The target is a flagellar protein from Bacillaceae.

Target sequence: MNKLGFQANPAHVLSQPKLPLRQKPIIQQGFQHHFQAAVSPTEKLTISKHAQMRMNERNIQIAPQTWGKIEGKANEAKKMGVTESLIITDNAALIISTKNNKVITVMDRDEASSQIFTNINGTIILD

Starting minibinder sequence: SRAEAMRYLRKLRELAKKQPKLKGRVPIYSEAIEKLDKRPDTAETEKLYEILAKNMKANVRRAQQ

The two are predicted to dock like this:
Amino acid sequence: MNKLGFQANPAHVLSQPKLPLRQKPIIQQGFQHHFQAAVSPTEKLTISKHAQMRMNERNIQIAPQTWGKIEGKANEAKKMGVTESLIITDNAALIISTKNNKVITVMDRDEASSQIFTNINGTIILD
Amino acid sequence: SRAEAMRYLRKLRELAKKQPKLKGRVPIYSEAIEKLDKRPDTAETEKLYEILAKNMKANVRRAQQ
């Protein structure tokens, strides 16, 4: 086993496992049928610093499976010309840029004065 | 409220139908309307629907410019 469990990346990527190497493997989605579903690379969303701070501050937890759904729906919407979308999940509202593949902000249901986004041109409601 | 969000989503869909560049987005609004109609209307979800409604209302206003 080549220890590639690997991961210790360079330290400037967020907190790595503190093993001396690098690497969480970067799990690209679409590998459930790892030779067919990955026909186009899954575009990953990065989470902006602002969105990450809000998630930590408000204890907003979004399951990995939900992130997979968000990424899939964002990619579909991007193909339809959406550049920025509101997404509603069970417990949160997100604004994402499909143009930049970035989560701009995350709001929970207790958000009393959410910013209004007039430039969104997509709306996605997850089950 | 969910009813408000639904009302503004339907209006966005109608506005998108009238603009040739935006007709491709009609299915996005239609899916959102269908999903929202099936969601529960509870105290826990009401604040998310308020966020949705405020943003959809603002986007209706922008689309009418």

All structures and outcomes described here are computed predictions, and none is an experimental measurement.

The first variant changes binder Ile51 to Leu and is predicted to bind much more weakly than the starting design. Ile51, in the binder's third helix, rests against target Met107 and Ser114. With leucine, the binder has no reliable modelled position on the target. The two side chains differ only in where they branch, and the contacts do not explain so large an effect.

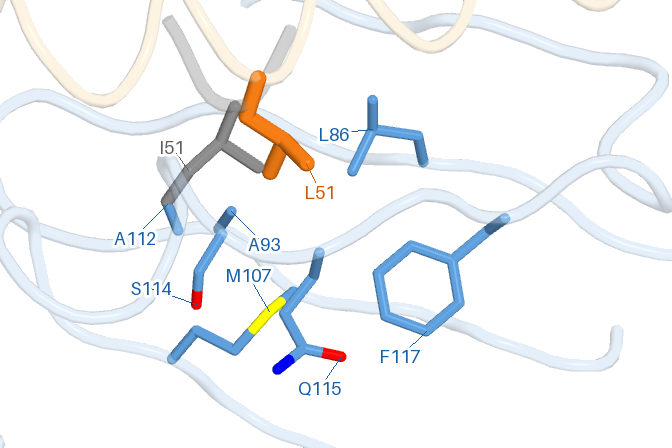
Binder Ile51 to Leu near target Met107 and Ser114, with the old side chain in gray, the new one in orange and target residues in blue. Dashes in these pictures mark polar contacts in a single prediction; the discussion ignores those that don't recur across predictions.

Changing Leu48 to Lys, in the same helix of the starting design, is expected to hurt greatly. The leucine sits against target Asn91, Ala92 and Arg109, whereas the lysine variant cannot be placed with confidence. A positive charge is probably a poor substitute for nonpolar packing beside an arginine.

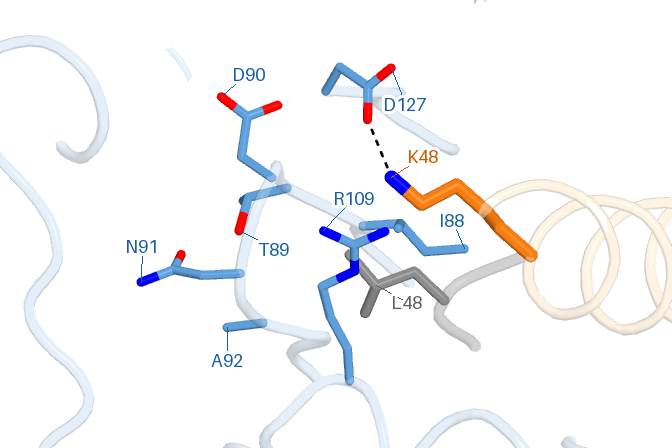
Binder Leu48 to Lys, with target Asn91, Ala92 and Arg109.

The replacement of binder Arg39 to Gln is predicted to weaken binding sharply. From the loop between the second and third helices, the arginine forms a salt bridge with target Asp90, hydrogen bonds to the backbone of target Thr89 and Leu126, and lies against target Ile125. Glutamine is shorter and uncharged, so it probably cannot maintain this network, and no dependable complex emerges.

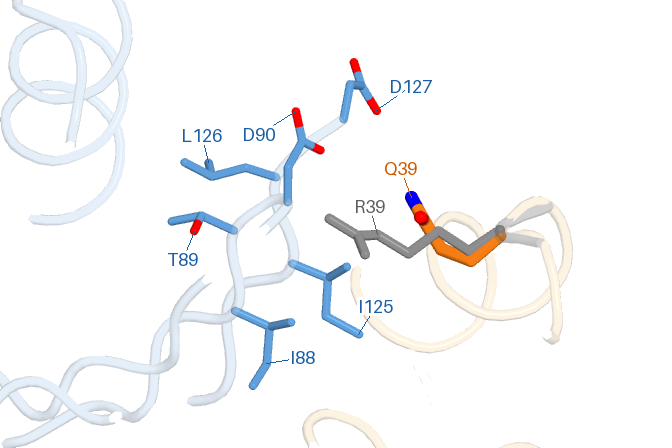
Binder Arg39 to Gln, with the variant overlaid on the earlier design's pose beside target Thr89, Asp90, Ile125 and Leu126.

A variant with Ala32 to Val, in the binder's second helix, is a far poorer predicted binder than the starting design. Alanine fits against target Thr123 and Ile125, and with valine the binding arrangement becomes uncertain. The likely inference is that the helix passes too close to this target strand to accept a larger, branched side chain.

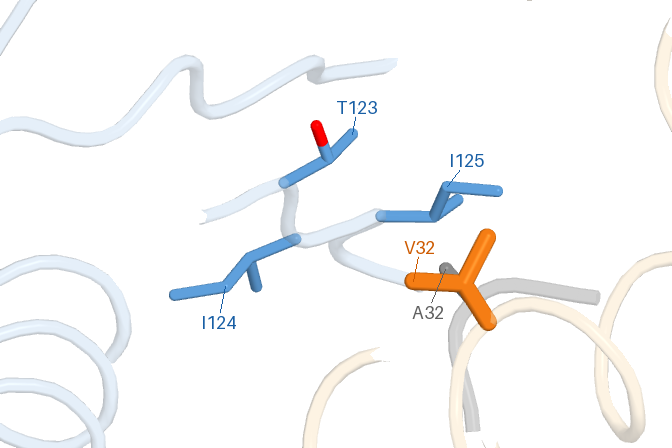
Binder Ala32 to Val, facing target Thr123, Ile124 and Ile125.

In the binder's third helix, Met56 to Phe is predicted to be very harmful. Methionine contacts target Thr123, while the phenylalanine variant finds no convincing fit. A flexible chain may follow the strand's surface in a way that a rigid ring cannot.

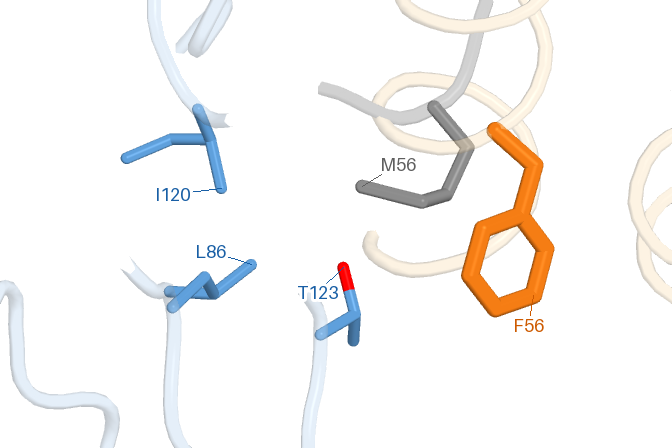
Binder Met56 to Phe, with target Leu86, Ile120 and Thr123.

Binder Leu48 to Pro is expected to hurt severely. The model no longer places the binder reliably, so the leucine's contacts with target Asn91, Ala92 and Arg109 have no clear counterpart. Proline has less reach and lacks the backbone hydrogen bond donor that a helix uses, so it may disturb both the packing and the helix.

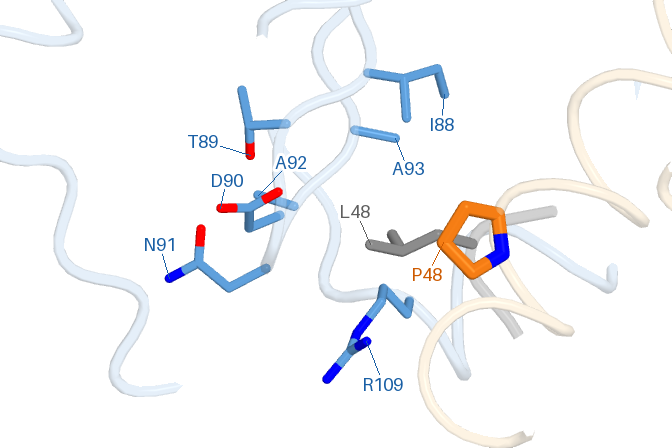
Binder Leu48 to Pro, near target Asn91, Ala92 and Arg109.

One position earlier, binder Lys47 to Ile is predicted to weaken binding greatly. Both side chains touch target Arg109. Elsewhere, binder Ile51 gains a contact with target Ala112, but binder Leu48 loses its packing against target Arg109, as does binder Arg62 against target Thr118. Isoleucine branches next to the backbone and may alter how the third helix is seated.

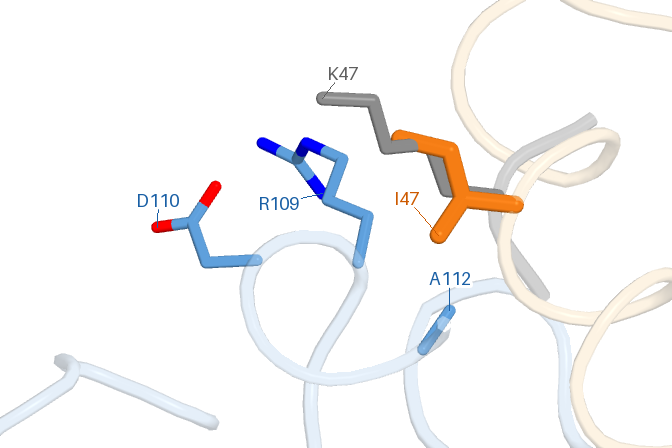
Binder Lys47 to Ile, with target Arg109, Asp110 and Ala112.

With Leu36 to Tyr in its second helix, the binder is predicted to bind far more weakly. Leucine covers target Ile125, along with binder Ala32, Lys35 and Arg39, and the tyrosine variant gives no trustworthy complex. A large ring with a polar tip probably crowds this cluster. The starting design remains the best design so far.

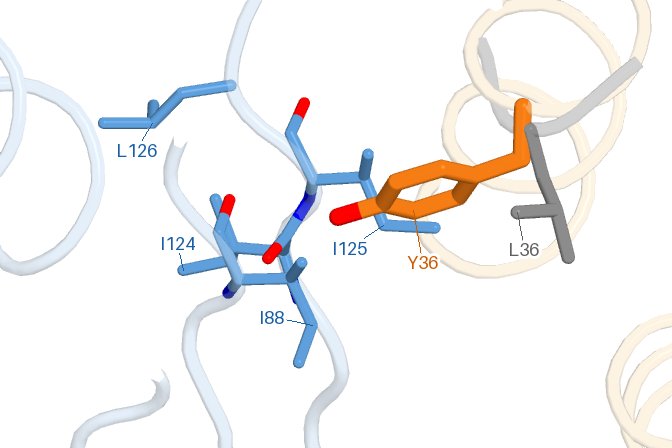
Binder Leu36 to Tyr, with the variant overlaid on the earlier design's pose near target Ile88 and Ile125.

Changing Asn59 to Trp, in the binder's third helix, is predicted to strengthen binding. Asparagine hydrogen bonds to the backbone of target Phe117 and touches target Thr118 and Ile120, whereas tryptophan spreads across target Ile120, Asn121, Gly122 and Thr123. The second helix also engages further: binder Pro27 meets target Met80, binder Ile28 meets target Ala77, and binder Tyr29 hydrogen bonds to the backbone of target Asn121. These gains seem to outweigh the losses, which include the contact of binder Leu9 with target Thr123. This variant becomes the best design so far.

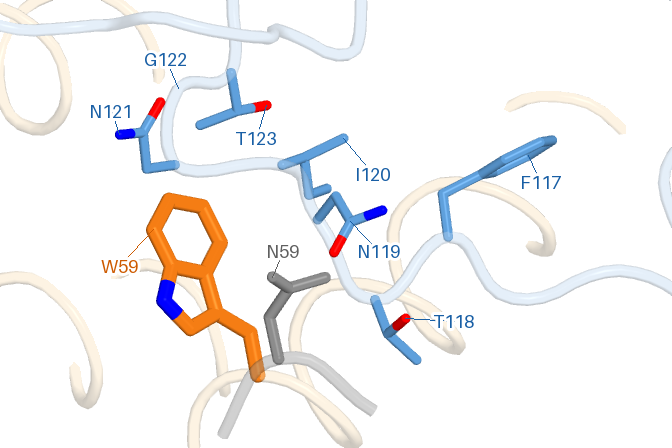
Binder Asn59 to Trp, beside the target stretch from Phe117 to Thr123.

In the Trp59 design, binder Glu44 to Asp is expected to hurt considerably. The glutamate, in the third helix, leans on target Arg109, while the shorter aspartate engages it through a backbone hydrogen bond. Binder Leu48 gains a contact with target Ile88, but binder Ala58 parts from target Ile116, and binder Lys35 moves close to target Lys73. Lost packing and repulsion between the lysines may both contribute.

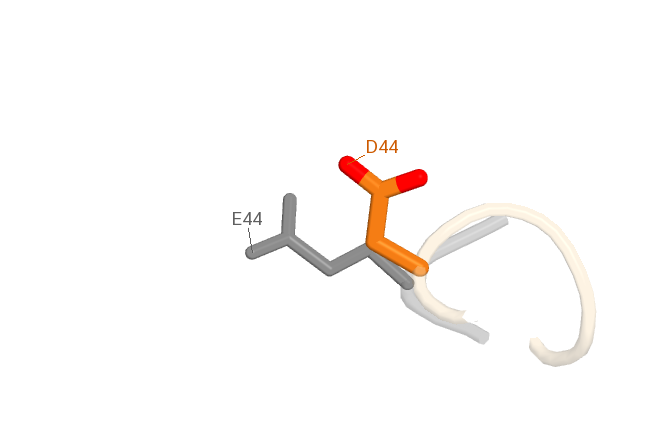
Binder Glu44 to Asp, with the old binder overlaid on the new pose and no target residue near enough to draw.

Binder Ile51 to Leu, now made in the Trp59 design, is predicted to be harmless, with no clear benefit. Here isoleucine touches target Ala93, and leucine instead reaches target Met107, Ala112 and Gln115. Binder Glu44 adds a backbone hydrogen bond with target Arg109, and binder Lys47 meets target Asp110. The replacement is not kept, but the contrast with the first variant suggests that its effect depends on the rest of the binder.

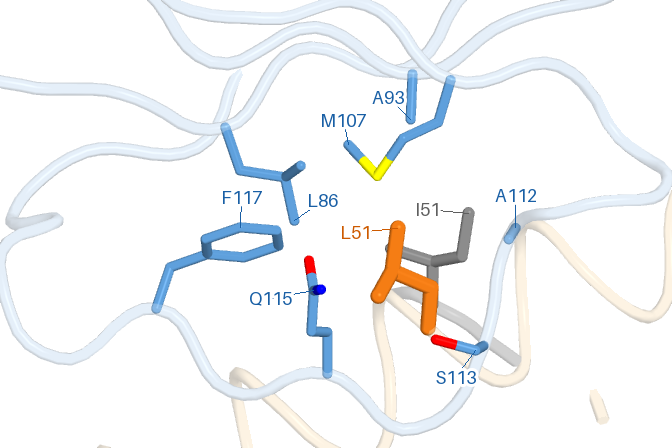
Binder Ile51 to Leu, with target Ala93, Met107, Ala112 and Gln115.

Lys23 to Val, in the binder's second helix, leaves predicted binding about the same. Neither side chain makes a lasting contact with the target, which probably explains the tolerance. The Trp59 design continues unchanged.

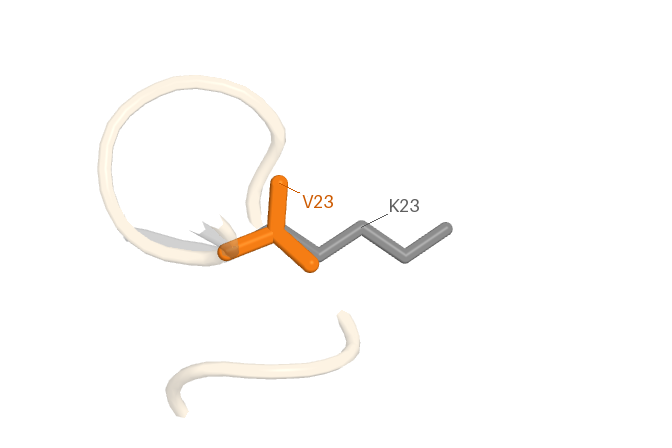
Binder Lys23 to Val, with no target residue close enough to show.

A variant combining binder Leu22 to Met and Trp59 to Asn is a better predicted binder than the Trp59 design. Position 22, in the second helix, has no persistent target contact with either side chain. The restored asparagine gives up tryptophan's broad packing and only grazes target Ile120. Binder Arg25 gains a hydrogen bond to the backbone of target Asn121 and binder Asn55 reaches target Ile120, while binder Glu44 no longer leans on target Arg109.

This variant becomes the best design so far. The comparison with the Trp59 design does not separate the two replacements. However, Met22 is now the only difference from the starting design, so it accounts for the predicted gain over the start, perhaps by adjusting how the binder's helices pack together.

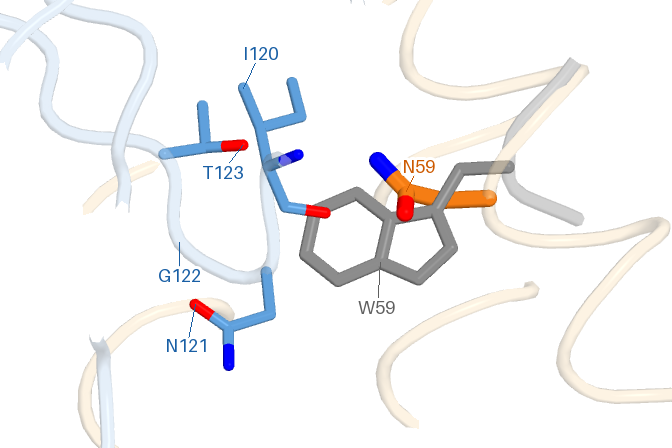
Binder Trp59 to Asn, with target Ile120, Asn121, Gly122 and Thr123.

In the Met22 design, binder Met56 to Gln is predicted to be very harmful. Glutamine keeps the contact with target Thr123 and adds a hydrogen bond to it. Binder Ile51 also reaches target Ala112, and binder Leu52 and Asn55 reach target Leu86, though binder Arg25 loses its hydrogen bond to target Asn121. Taking a polar amide out of water may cost more than the added contacts repay.

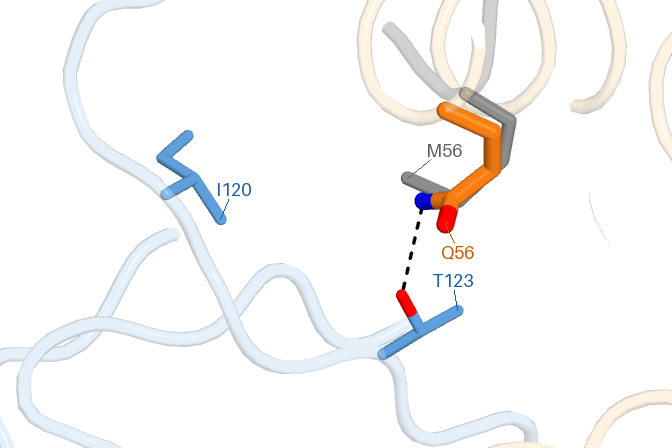
Binder Met56 to Gln, beside target Ile120 and Thr123.

Binder Lys47 to Tyr is expected neither to help nor to hurt. Lysine lies against target Arg109 and Ala112, while tyrosine lies against target Asp108 and Arg109 and hydrogen bonds to the backbone of target Asn91. Binder Ile51 gains contacts with target Ala93 and Ala112. In exchange, binder Leu48 leaves target Arg109, and binder Arg25 loses both its contact with target Val82 and its hydrogen bond to target Asn121. Gains and losses appear to cancel, and a positive charge seems unnecessary here. The tyrosine is not carried forward.

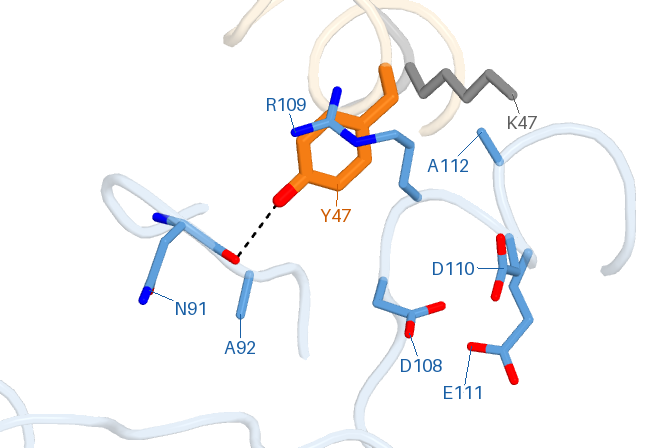
Binder Lys47 to Tyr, with target Asn91, Asp108, Arg109 and Ala112.

Changing Lys54 to Phe, in the binder's third helix, gives a much poorer predicted binder than the Met22 design. The side chain's contact moves from target Ser114 to target Ile116, and binder Asn55 meets target Leu86. Meanwhile, binder Leu48 parts from target Ala93, and binder Arg25 again loses target Val82 and the hydrogen bond to target Asn121. The ring may favor a less suitable seating of the helix, but similar Arg25 losses are tolerated in the preceding variant, so the contacts offer only a partial explanation.

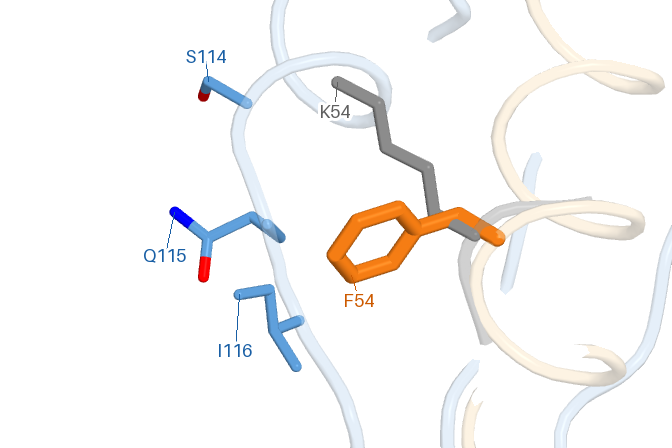
Binder Lys54 to Phe, near target Ser114, Gln115 and Ile116.

Made in the Met22 design, binder Ile51 to Leu is predicted to be helpful. Isoleucine here only brushes target Met107 and Ser113, whereas leucine settles against target Ala112 and Gln115. Binder Lys47 gains a contact with target Ser113, and binder Leu52 loses one with target Ile88. Leucine's more distant branch point may suit the local surface in this design, where isoleucine fits loosely. This variant becomes the best design so far.

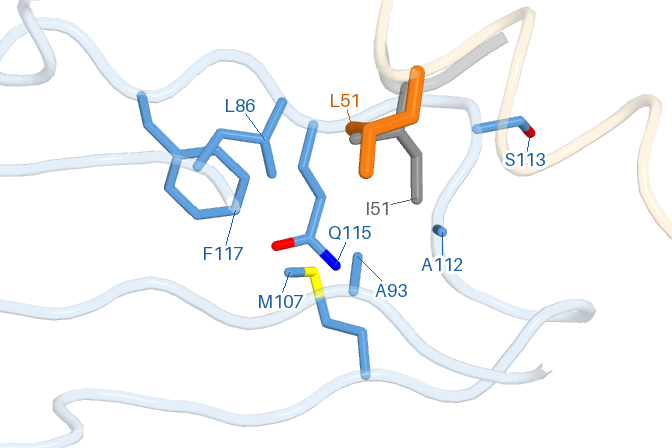
Binder Ile51 to Leu, among target Met107, Ala112, Ser113 and Gln115.

Gly24 to Ala, in the binder's second helix, is predicted to make little difference to binding. Glycine scarcely reaches target Met80, and alanine's methyl group makes a fuller contact. The added surface is probably too small to matter, and the replacement is not retained.

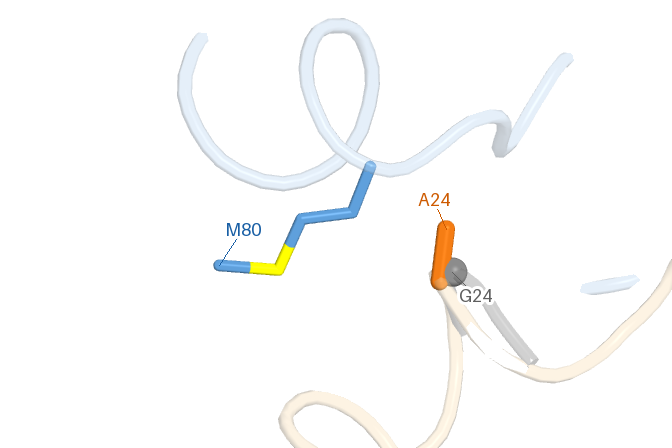
Binder Gly24 to Ala, next to target Met80.

The best design overall carries Leu22 to Met and Ile51 to Leu. It is predicted to bind much more tightly than the starting design, and its interface is modelled with confidence.

Final sequence: SRAEAMRYLRKLRELAKKQPKMKGRVPIYSEAIEKLDKRPDTAETEKLYELLAKNMKANVRRAQQ

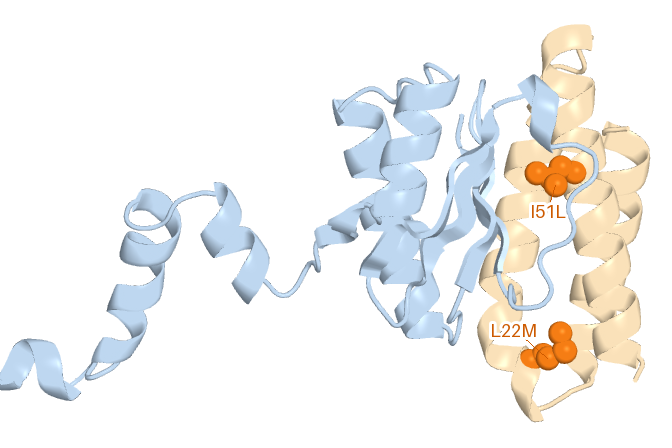
The final complex, with the target in pale blue, the binder in pale orange and the side chains that differ from the start as orange spheres.

The predictions favor a binder that presents two helices and their connecting loop to this target. Around target Ile125, they favor a small side chain at binder position 32, a leucine at 36, and an arginine at 39 that can reach both target Asp90 and the nearby backbone. Binder Glu31 and Lys35 form salt bridges with target Lys73 and Asp127, respectively, and binder Pro27 and Ile28 cover target Met80. Binder Tyr29, Asn55 and Arg62 hydrogen bond to the target backbone between Gln115 and Asn121. These supporting positions are never varied, so their importance is inferred from the modelled structure alone.

Along the binder's third helix, the predictions favor nonpolar, nonaromatic side chains at Leu48 and Met56, together with Lys54, which hydrogen bonds to the backbone of target Ser113. Binder position 47 accepts lysine or tyrosine. Leucine is preferred at binder position 51 only in the design carrying Met22, a residue that seems to act indirectly. Tryptophan at binder position 59 is expected to help the starting design, although the best design does without it.

The predictions argue against added bulk at binder positions 32 and 36, a shorter neutral side chain at 39, aspartate at 44, isoleucine at 47, lysine or proline at 48, phenylalanine at 54, and a ring or an amide at 56. An extra contact does not by itself improve predicted binding, so each replacement is best judged across the whole interface of the design that carries it.